User: What chemical problem does this site on the DnaB-like helicase N-terminal domain-containing protein from Acinetobacter baumannii pose for an antibody?

Model: Its helices and loops put hydrophobic side chains beside charges of both signs, so a binder must cover greasy surface without leaving buried polar groups unpaired. Every structure and binding effect here is computed, not measured.

User: The target sequence is: MHNIPMEQAVLTALMTVDNSFDVVSNDLDVECFFPERHKQIFQAIADLANENKPYDFVMVEQQLKQKNVIHLMGGSEYLLQMSSEAPS

The starting antibody Fv is: VH: QVQLKESGPGLVAPSQSLSITCTVSGLSLTDVHINWVRQPPGKGLEWLGMILDTGGTEYNSTLKSRLSISKDNSKSQIFLKMNSLQTIDDARYYCVRHDIDRGFPMYWGQGTLVTVSA VL: QAVVTQESALTTSPGETVTLTCRSSTGAVTDYNYANWVQEKPDHLFTGLIGATSKRVPGVPARFSGSLIGDKAALTITGAQTEDEAIYFCALWFDGEWVFGGGTKLTVL

Modelled complex:
Amino acid sequence: MHNIPMEQAVLTALMTVDNSFDVVSNDLDVECFFPERHKQIFQAIADLANENKPYDFVMVEQQLKQKNVIHLMGGSEYLLQMSSEAPS
Amino acid sequence: QVQLKESGPGLVAPSQSLSITCTVSGLSLTDVHINWVRQPPGKGLEWLGMILDTGGTEYNSTLKSRLSISKDNSKSQIFLKMNSLQTIDDARYYCVRHDIDRGFPMYWGQGTLVTVSA
Amino acid sequence: QAVVTQESALTTSPGETVTLTCRSSTGAVTDYNYANWVQEKPDHLFTGLIGATSKRVPGVPARFSGSLIGDKAALTITGAQTEDEAIYFCALWFDGEWVFGGGTKLTVL
Repeated sequence: MHNIPMEQAVLTALMTVDNSFDVVSNDLDVECFFPERHKQIFQAIADLANENKPYDFVMVEQQLKQKNVIHLMGGSEYLLQMSSEAPS
Repeated sequence: QVQLKESGPGLVAPSQSLSITCTVSGLSLTDVHINWVRQPPGKGLEWLGMILDTGGTEYNSTLKSRLSISKDNSKSQIFLKMNSLQTIDDARYYCVRHDIDRGFPMYWGQGTLVTVSA
Repeated sequence: QAVVTQESALTTSPGETVTLTCRSSTGAVTDYNYANWVQEKPDHLFTGLIGATSKRVPGVPARFSGSLIGDKAALTITGAQTEDEAIYFCALWFDGEWVFGGGTKLTVL
């Protein structure tokens, strides 16, 4: 019932397309994501968006570091790996 | 069905290096974090370090200079190397996996006893 | 250097509810410490019970629950059983390191 590649593609698109969170925020919430690390990435995006801050890879990475969760999520390597493998 | 089994030398002479292998069956090492934890006789637990699903490592800051953790994904094996053993390093050594999808719960191996003696 | 503190020993009776606590020297325990609870039974048998504060490991009996109570992580055993006599460790995540508490010996009489 889970589509991990689809979740990765959605999260990557959110971090690469300016103002994309406002387009999807009525349709997506943290419970749409299965892995804990996807929930944390989405929550970081949502928190940044709600503070009117950028939510690109650098900002999301920094948010996860401030929350002390980046290493448990597979490190910054996971964010980079996810973006390089996202389908178009 | 997932199993973790540690295999180590049992007895190590002082000042020598320790090598322990954790063999994992039932899942891919690209889906988990693996930790090393030890318990000295009659004492509590000490976290030594971990290797991430992505291959990055983190170490206990007080032991970092003596530790190396690596893995071979194709053999489903994780390796702990610790240098310059002394009697304070007597312990049962465990590999412990985290399920990174479910909030990092711990699943433990049986542990292997290491004794440092002349 | 974070220190994680647990009660050294607690005693309960079958059918009673008992709560074990886990305190951090650095401040309040939060969900970002990803509190884990682990049971040790003879001979050196370790079983994970709880991760991420409250998420029960599959197969762990429902009488085990995890929460935050005040500034601490807590493990509650609702309706303790004689087989629950064991040593219970908590572990907290601190920015790049797991730190274990000293363990609580639970006696069920």

Numbering runs sequentially along each chain. Is a variant with heavy-chain M50N and light-chain Y34T expected to keep, gain or lose binding?

Model: It is likely to lose binding. Light-chain Tyr34, in CDR-L1, hydrogen-bonds to target Gln40 and lies against Val69 and Leu72, while heavy-chain Met50, in CDR-H2, makes no lasting contact. The variant cannot be placed reliably. Threonine may lack tyrosine's reach, but either change could be responsible.

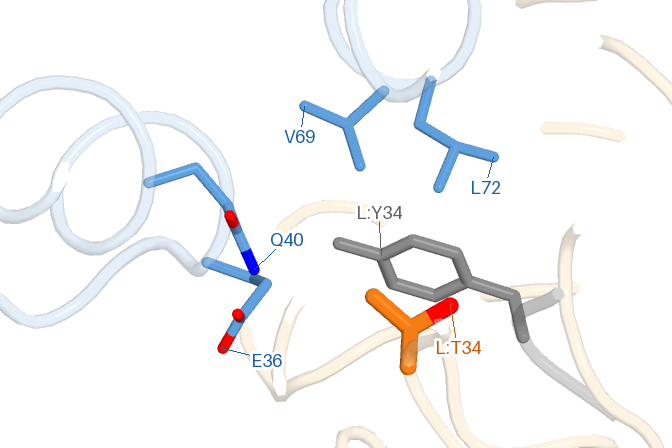
Light-chain Y34T near target Gln40, Val69 and Leu72, with the old side chain gray, the new one orange and target residues blue. Only one of the repeated predictions is pictured each time, with dashes for its possible hydrogen bonds; the discussion ignores those that don't recur across predictions.

User: Does heavy-chain H33A favour binding or disfavour it?

Model: Neither, the predictions suggest. His33, in CDR-H1, touches target Leu72 and hydrogen-bonds to its backbone. Alanine does neither, so those contacts appear dispensable.

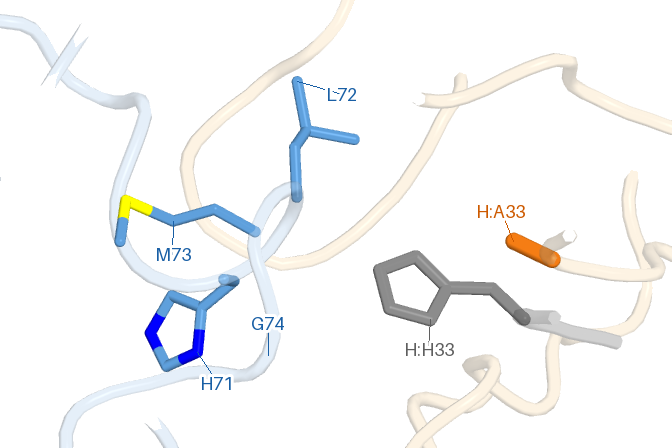
Heavy-chain H33A beside target Leu72 and Met73.

User: Is heavy-chain F104S with light-chain Y34E and W93F predicted to bind more weakly than the baseline, or more strongly?

Model: More weakly, the predictions suggest. Heavy-chain Phe104, in CDR-H3, rests on target Glu36 and Leu72. Light-chain Trp93, in CDR-L3, covers His71 and Leu72 and hydrogen-bonds to the Asn68 backbone. Along with Tyr34, these rings surround Leu72. No dependable complex emerges, perhaps because serine and glutamate make poor hydrophobic cover and phenylalanine lacks tryptophan's hydrogen-bond donor.

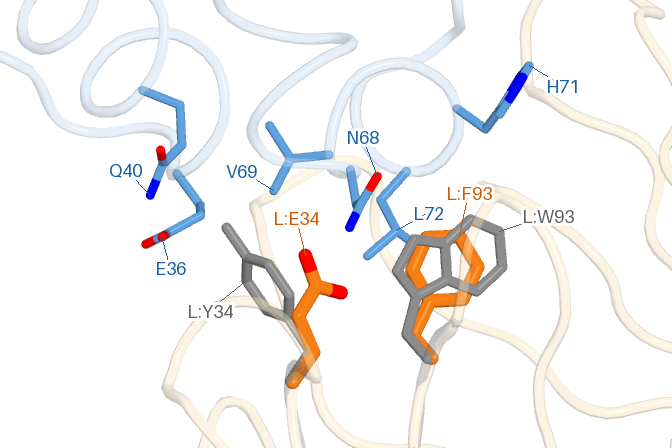
Light-chain Y34E and W93F, overlaid on the earlier pose, near target Gln40, Asn68, His71 and Leu72.

User: Briefly: heavy-chain H33L and binding?

Model: No predicted effect. Leucine keeps histidine's contact with target Leu72 but loses the hydrogen bond. As with alanine, the position seems tolerant.

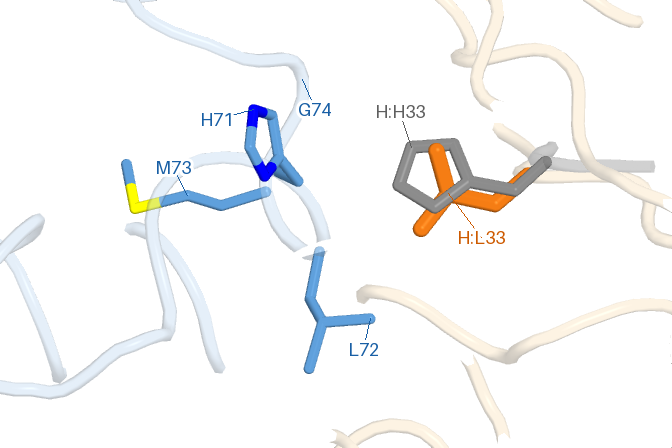
Heavy-chain H33L beside target Leu72 and Met73.

User: Where does light-chain D95E stand relative to the baseline?

Model: Level with it in predicted binding. Asp95, in CDR-L3, only grazes target Asn68. The longer glutamate settles against that residue and hydrogen-bonds to it through its own backbone, apparently to little benefit.

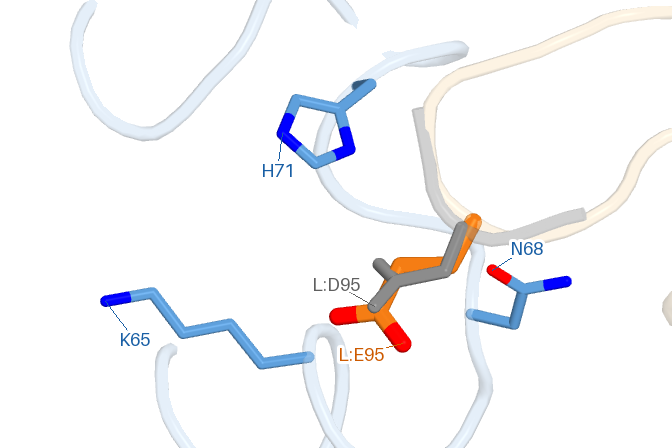
Light-chain D95E near target Lys65, Asn68 and His71.

User: Claim: heavy-chain F104L with light-chain Y34R makes a better predicted binder than the baseline. Agree or disagree?

Model: Disagree; it is predicted to bind worse. Both rings next to target Leu72 disappear, and the binding orientation becomes uncertain. Leucine stays hydrophobic, whereas arginine brings charge to where tyrosine meets Val69 and Leu72. That may be costly, though the changes are not separated.

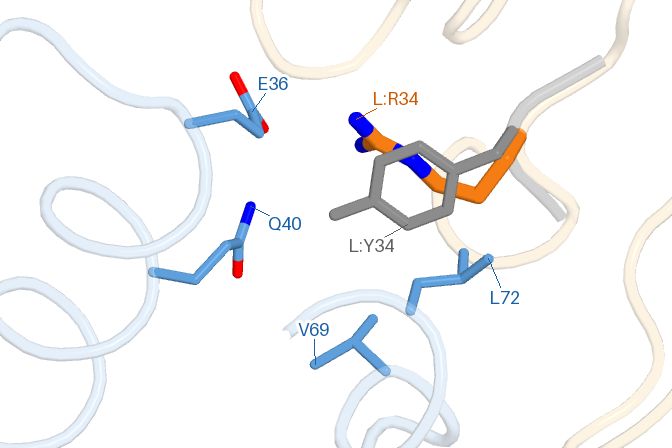
Light-chain Y34R, overlaid on the earlier pose, near target Gln40, Val69 and Leu72.

User: Should light-chain Y34V alone keep, gain or lose binding?

Model: It is likely to lose binding, and its placement is unreliable. This isolates Tyr34. Valine is hydrophobic, but short and without a hydroxyl, so covering target Val69 and Leu72 while reaching a polar partner probably takes more than greasiness.

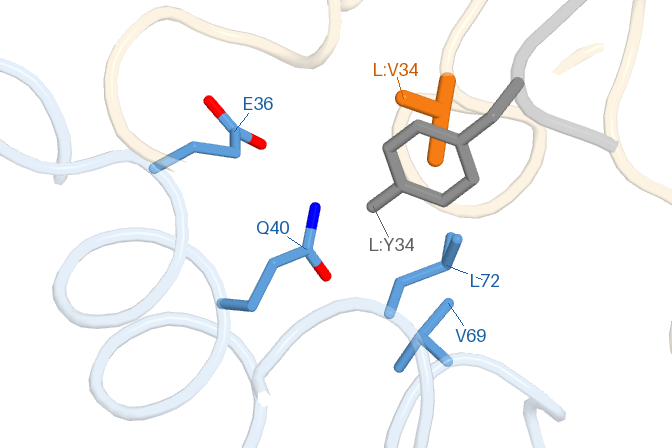
Light-chain Y34V near target Gln40, Val69 and Leu72.

User: Do heavy-chain H33N, L52S and D101T together favour binding or disfavour it?

Model: Neither, by prediction, although the pose shifts. Asn33 trades target Leu72 for a hydrogen bond to Glu36. In CDR-H2, Ser52 brushes Leu72, whereas leucine lay against Gly74. In CDR-H3, Thr101 gives up aspartate's contacts with Phe34 and Pro35, keeps a backbone bond to Glu36 and hydrogen-bonds to Gln40.

Elsewhere, heavy-chain Thr54 leaves target Gly74 and Glu77 for Arg37, and heavy-chain Ile100 gains a backbone bond to Glu36, but heavy-chain Asp99 nears that same negative charge. Gains and losses seem to cancel.

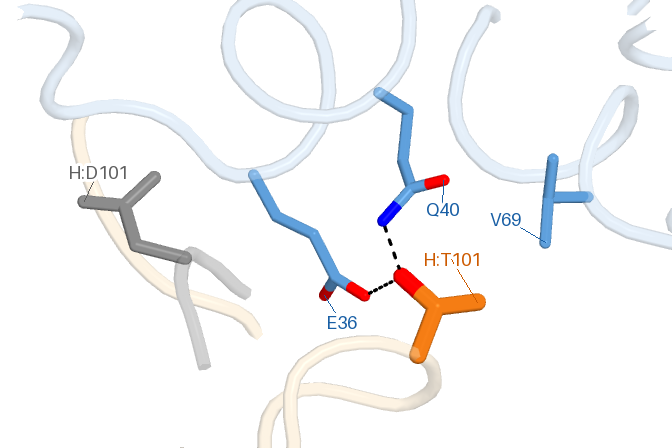
Heavy-chain D101T near target Glu36 and Gln40, with the old binder overlaid on the new pose.

User: Is heavy-chain T57K expected to bind more weakly or more strongly?

Model: More strongly, by prediction, and it becomes the baseline. Neither threonine nor lysine at this CDR-H2 position touches the target consistently, so contacts do not explain the gain.

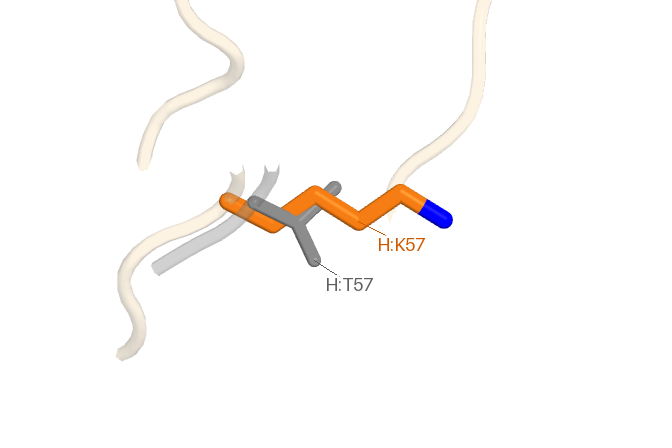
Heavy-chain T57K, with no target residue close enough to draw.

User: Briefly: heavy-chain G103P with P105T, and binding?

Model: A large predicted improvement, and both CDR-H3 changes carry forward. Gly103 hardly reaches target Glu36, but proline presses against Glu36 and Leu72. Position 105 has no lasting contact either way. As the pose shifts, heavy-chain Leu52 meets target Met73, and heavy-chain Ile100 meets Phe34 and forms a backbone-to-backbone hydrogen bond with Glu36. Moving the rigid proline may shape the loop to fit, but neither change earns credit alone.

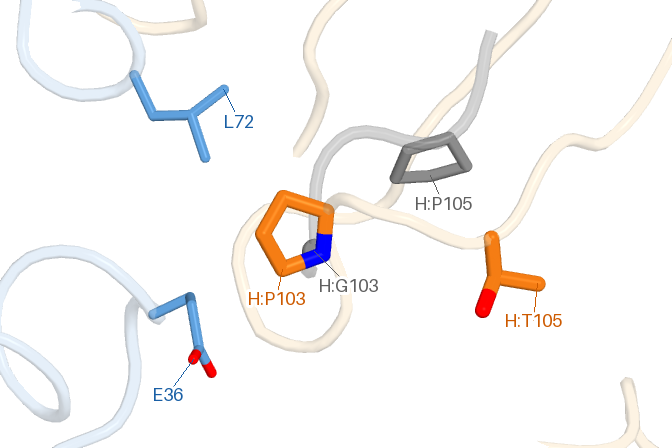
Heavy-chain G103P and P105T near target Glu36 and Leu72.

User: Where does heavy-chain I100K with D101M stand?

Model: Far behind the baseline in predicted binding. Ile100 now lies on target Phe34 and Pro35 and holds the backbone bond to Glu36, while Asp101 touches Phe34. The variant finds no convincing fit. Lysine may suit that hydrophobic patch poorly, especially near target Arg37 and Lys39, and losing aspartate could contribute.

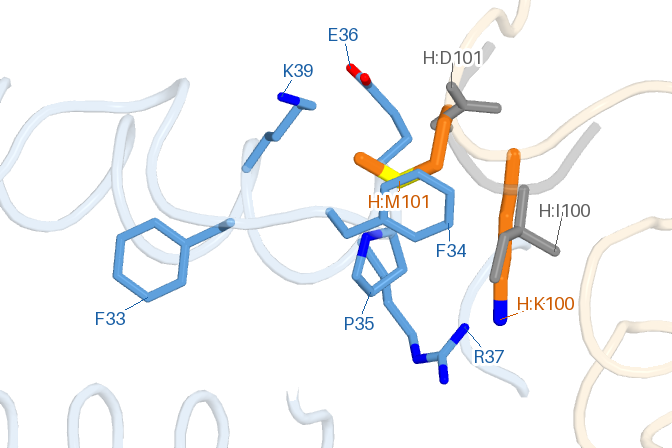
Heavy-chain I100K and D101M, overlaid on the earlier pose, near target Phe34, Pro35, Glu36 and Arg37.

User: Claim: light-chain D95Y is predicted to bind better than the baseline. Agree or disagree?

Model: Disagree; it is expected to bind worse. In this baseline, Asp95 touches target Asn68 and His71, and its backbone bonds to His71. Tyrosine still touches His71, but its backbone bonds to Asn68, as light-chain Trp93's now does. These contacts do not clearly explain the loss. Since glutamate was tolerated earlier, an acid may be preferred.

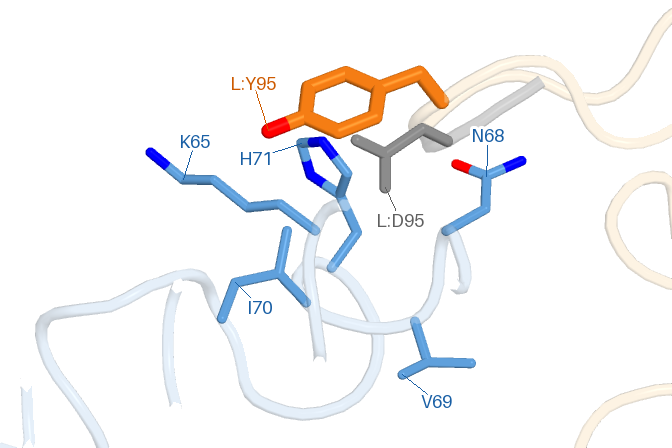
Light-chain D95Y near target Lys65, Asn68 and His71.

User: Are heavy-chain M50F and D53L with light-chain G96F expected to keep, gain or lose binding?

Model: They are likely to lose a great deal, leaving no trustworthy arrangement. Leucine cannot make the salt bridge between Asp53, in CDR-H2, and target Arg37. Heavy-chain Met50 skims target Leu72, and light-chain Gly96, in CDR-L3, skims His71, so phenylalanines might crowd both. The blame cannot be divided.

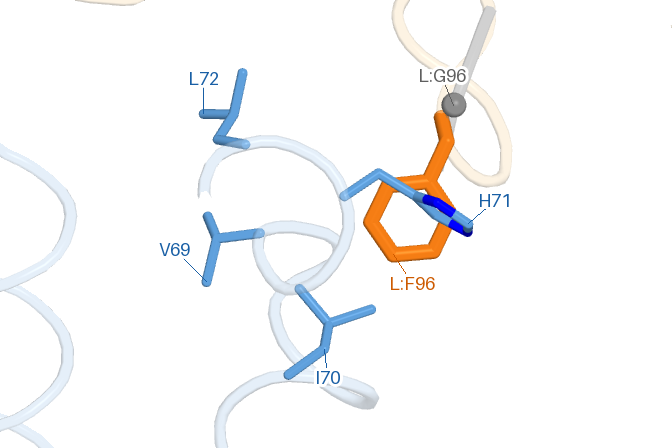
Light-chain G96F, overlaid on the earlier pose, near target His71 and Leu72.

User: Does heavy-chain H98K with light-chain V57I and G96A favour binding or disfavour it?

Model: It favours predicted binding, and all three join the baseline. Ala96 rests against target His71, which glycine only skimmed. Heavy-chain position 98, in CDR-H3, and light-chain position 57, in CDR-L2, make no lasting contact before or after.

Target Leu72 gains light-chain Tyr34 as a partner but loses heavy-chain Pro103 and Phe104. Heavy-chain Thr54 gains contact with Tyr78, and light-chain Trp93 adds a backbone bond to Asn68. Alanine's methyl plausibly fills a small gap, though its effect is not isolated.

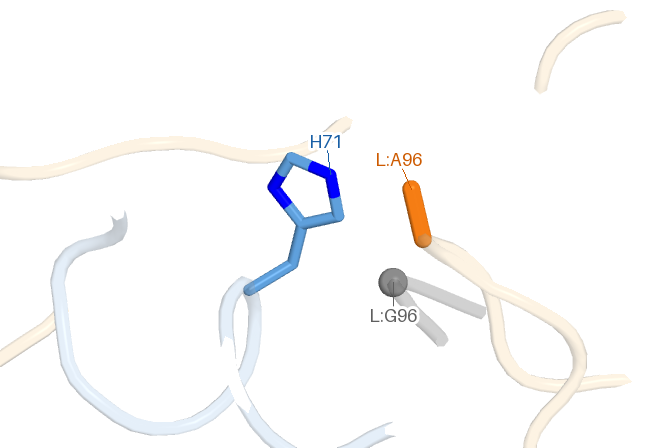
Light-chain G96A beside target His71.

User: Is heavy-chain E58R with light-chain W93L predicted to bind more weakly or more strongly?

Model: Much more weakly, by prediction. Glu58, in CDR-H2, touches and hydrogen-bonds to target His71, whereas arginine forms a salt bridge with Glu77. Leu93 keeps Leu72 but loses tryptophan's His71 contact and Asn68 hydrogen bonds, and light-chain Tyr34 slips off Leu72. The new salt bridge seems a poor exchange for the hold around His71.

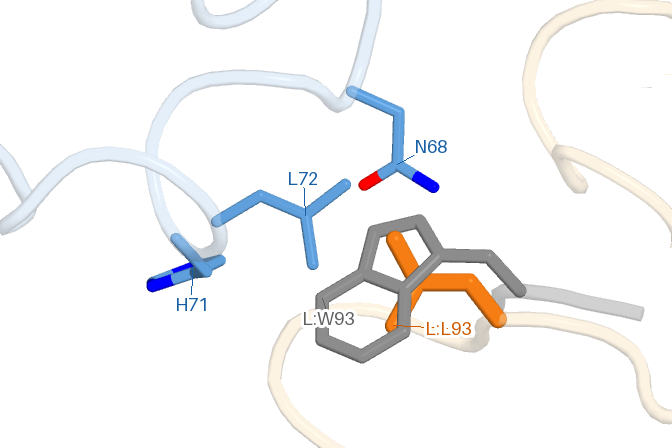
Light-chain W93L near target Asn68, His71 and Leu72.

User: Briefly: light-chain Y32F, Y34V and A96L, and binding?

Model: They severely impair predicted binding, with no credible docking. Tyr32, in CDR-L1, lies along target Lys67 and bonds to Asn68 through its backbone, roles phenylalanine could in principle keep. Tyr34 now hydrogen-bonds to the Lys67 backbone and covers Val69 and Leu72. Valine there was already unfavourable alone, and Leu96 may also crowd His71.

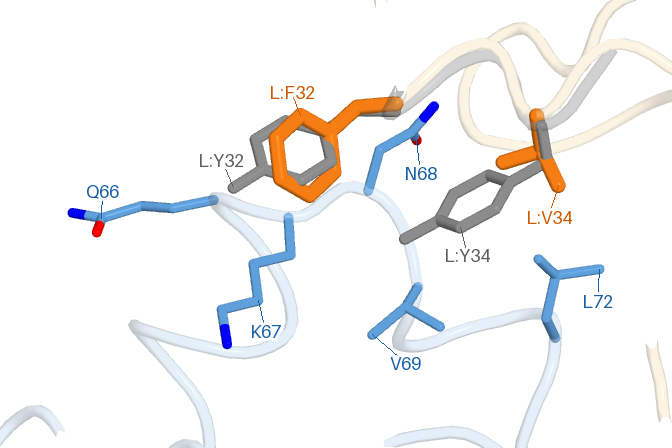
Light-chain Y32F and Y34V, overlaid on the earlier pose, near target Lys67, Asn68, Val69 and Leu72.

User: Which design is best overall?

Model: The one carrying heavy-chain T57K, H98K, G103P and P105T with light-chain V57I and G96A. It is predicted to bind far better than the start, with a confidently modelled interface.

Its sequence is: VH: QVQLKESGPGLVAPSQSLSITCTVSGLSLTDVHINWVRQPPGKGLEWLGMILDTGGKEYNSTLKSRLSISKDNSKSQIFLKMNSLQTIDDARYYCVRKDIDRPFTMYWGQGTLVTVSA VL: QAVVTQESALTTSPGETVTLTCRSSTGAVTDYNYANWVQEKPDHLFTGLIGATSKRIPGVPARFSGSLIGDKAALTITGAQTEDEAIYFCALWFDAEWVFGGGTKLTVL

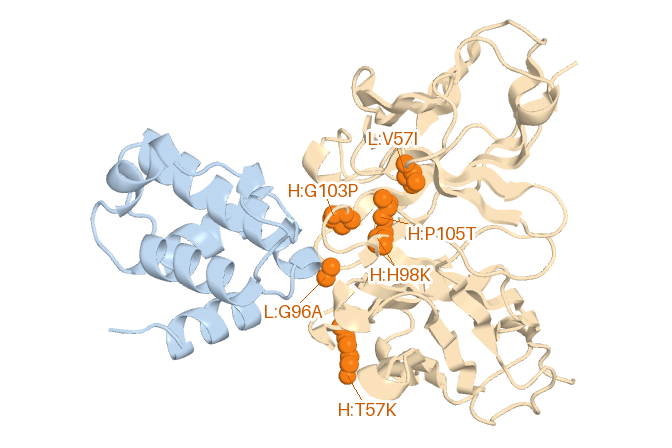
The final complex, with the target pale blue, the binder pale orange and side chains differing from the start as orange spheres.

User: What does this target want from a binder?

Model: The predictions favour aromatic cover with hydrogen bonding around target Lys67, Asn68, Val69, His71 and Leu72. Light-chain Tyr34 has the clearest support, with Trp93 and Tyr32 alongside it. Target His71 seems to suit a small light-chain Ala96 and an acidic heavy-chain Glu58, with an acid nearby at light-chain 95.

Across the site, the favoured design has hydrophobic heavy-chain Ile100 on target Phe34 and Pro35, heavy-chain Pro103 against Glu36, and heavy-chain Asp53 paired with Arg37. Heavy-chain Met50 and Leu52 add hydrophobic cover at Leu72, while heavy-chain 33 tolerates variety.

The predictions argue against shrinking light-chain Tyr34 or putting tyrosine at light-chain 95. Less certainly, because those changes come in groups, they disfavour replacing light-chain Trp93, adding bulk at light-chain 96, placing lysine at heavy-chain 100, and removing the acids at heavy-chain 53 and 58.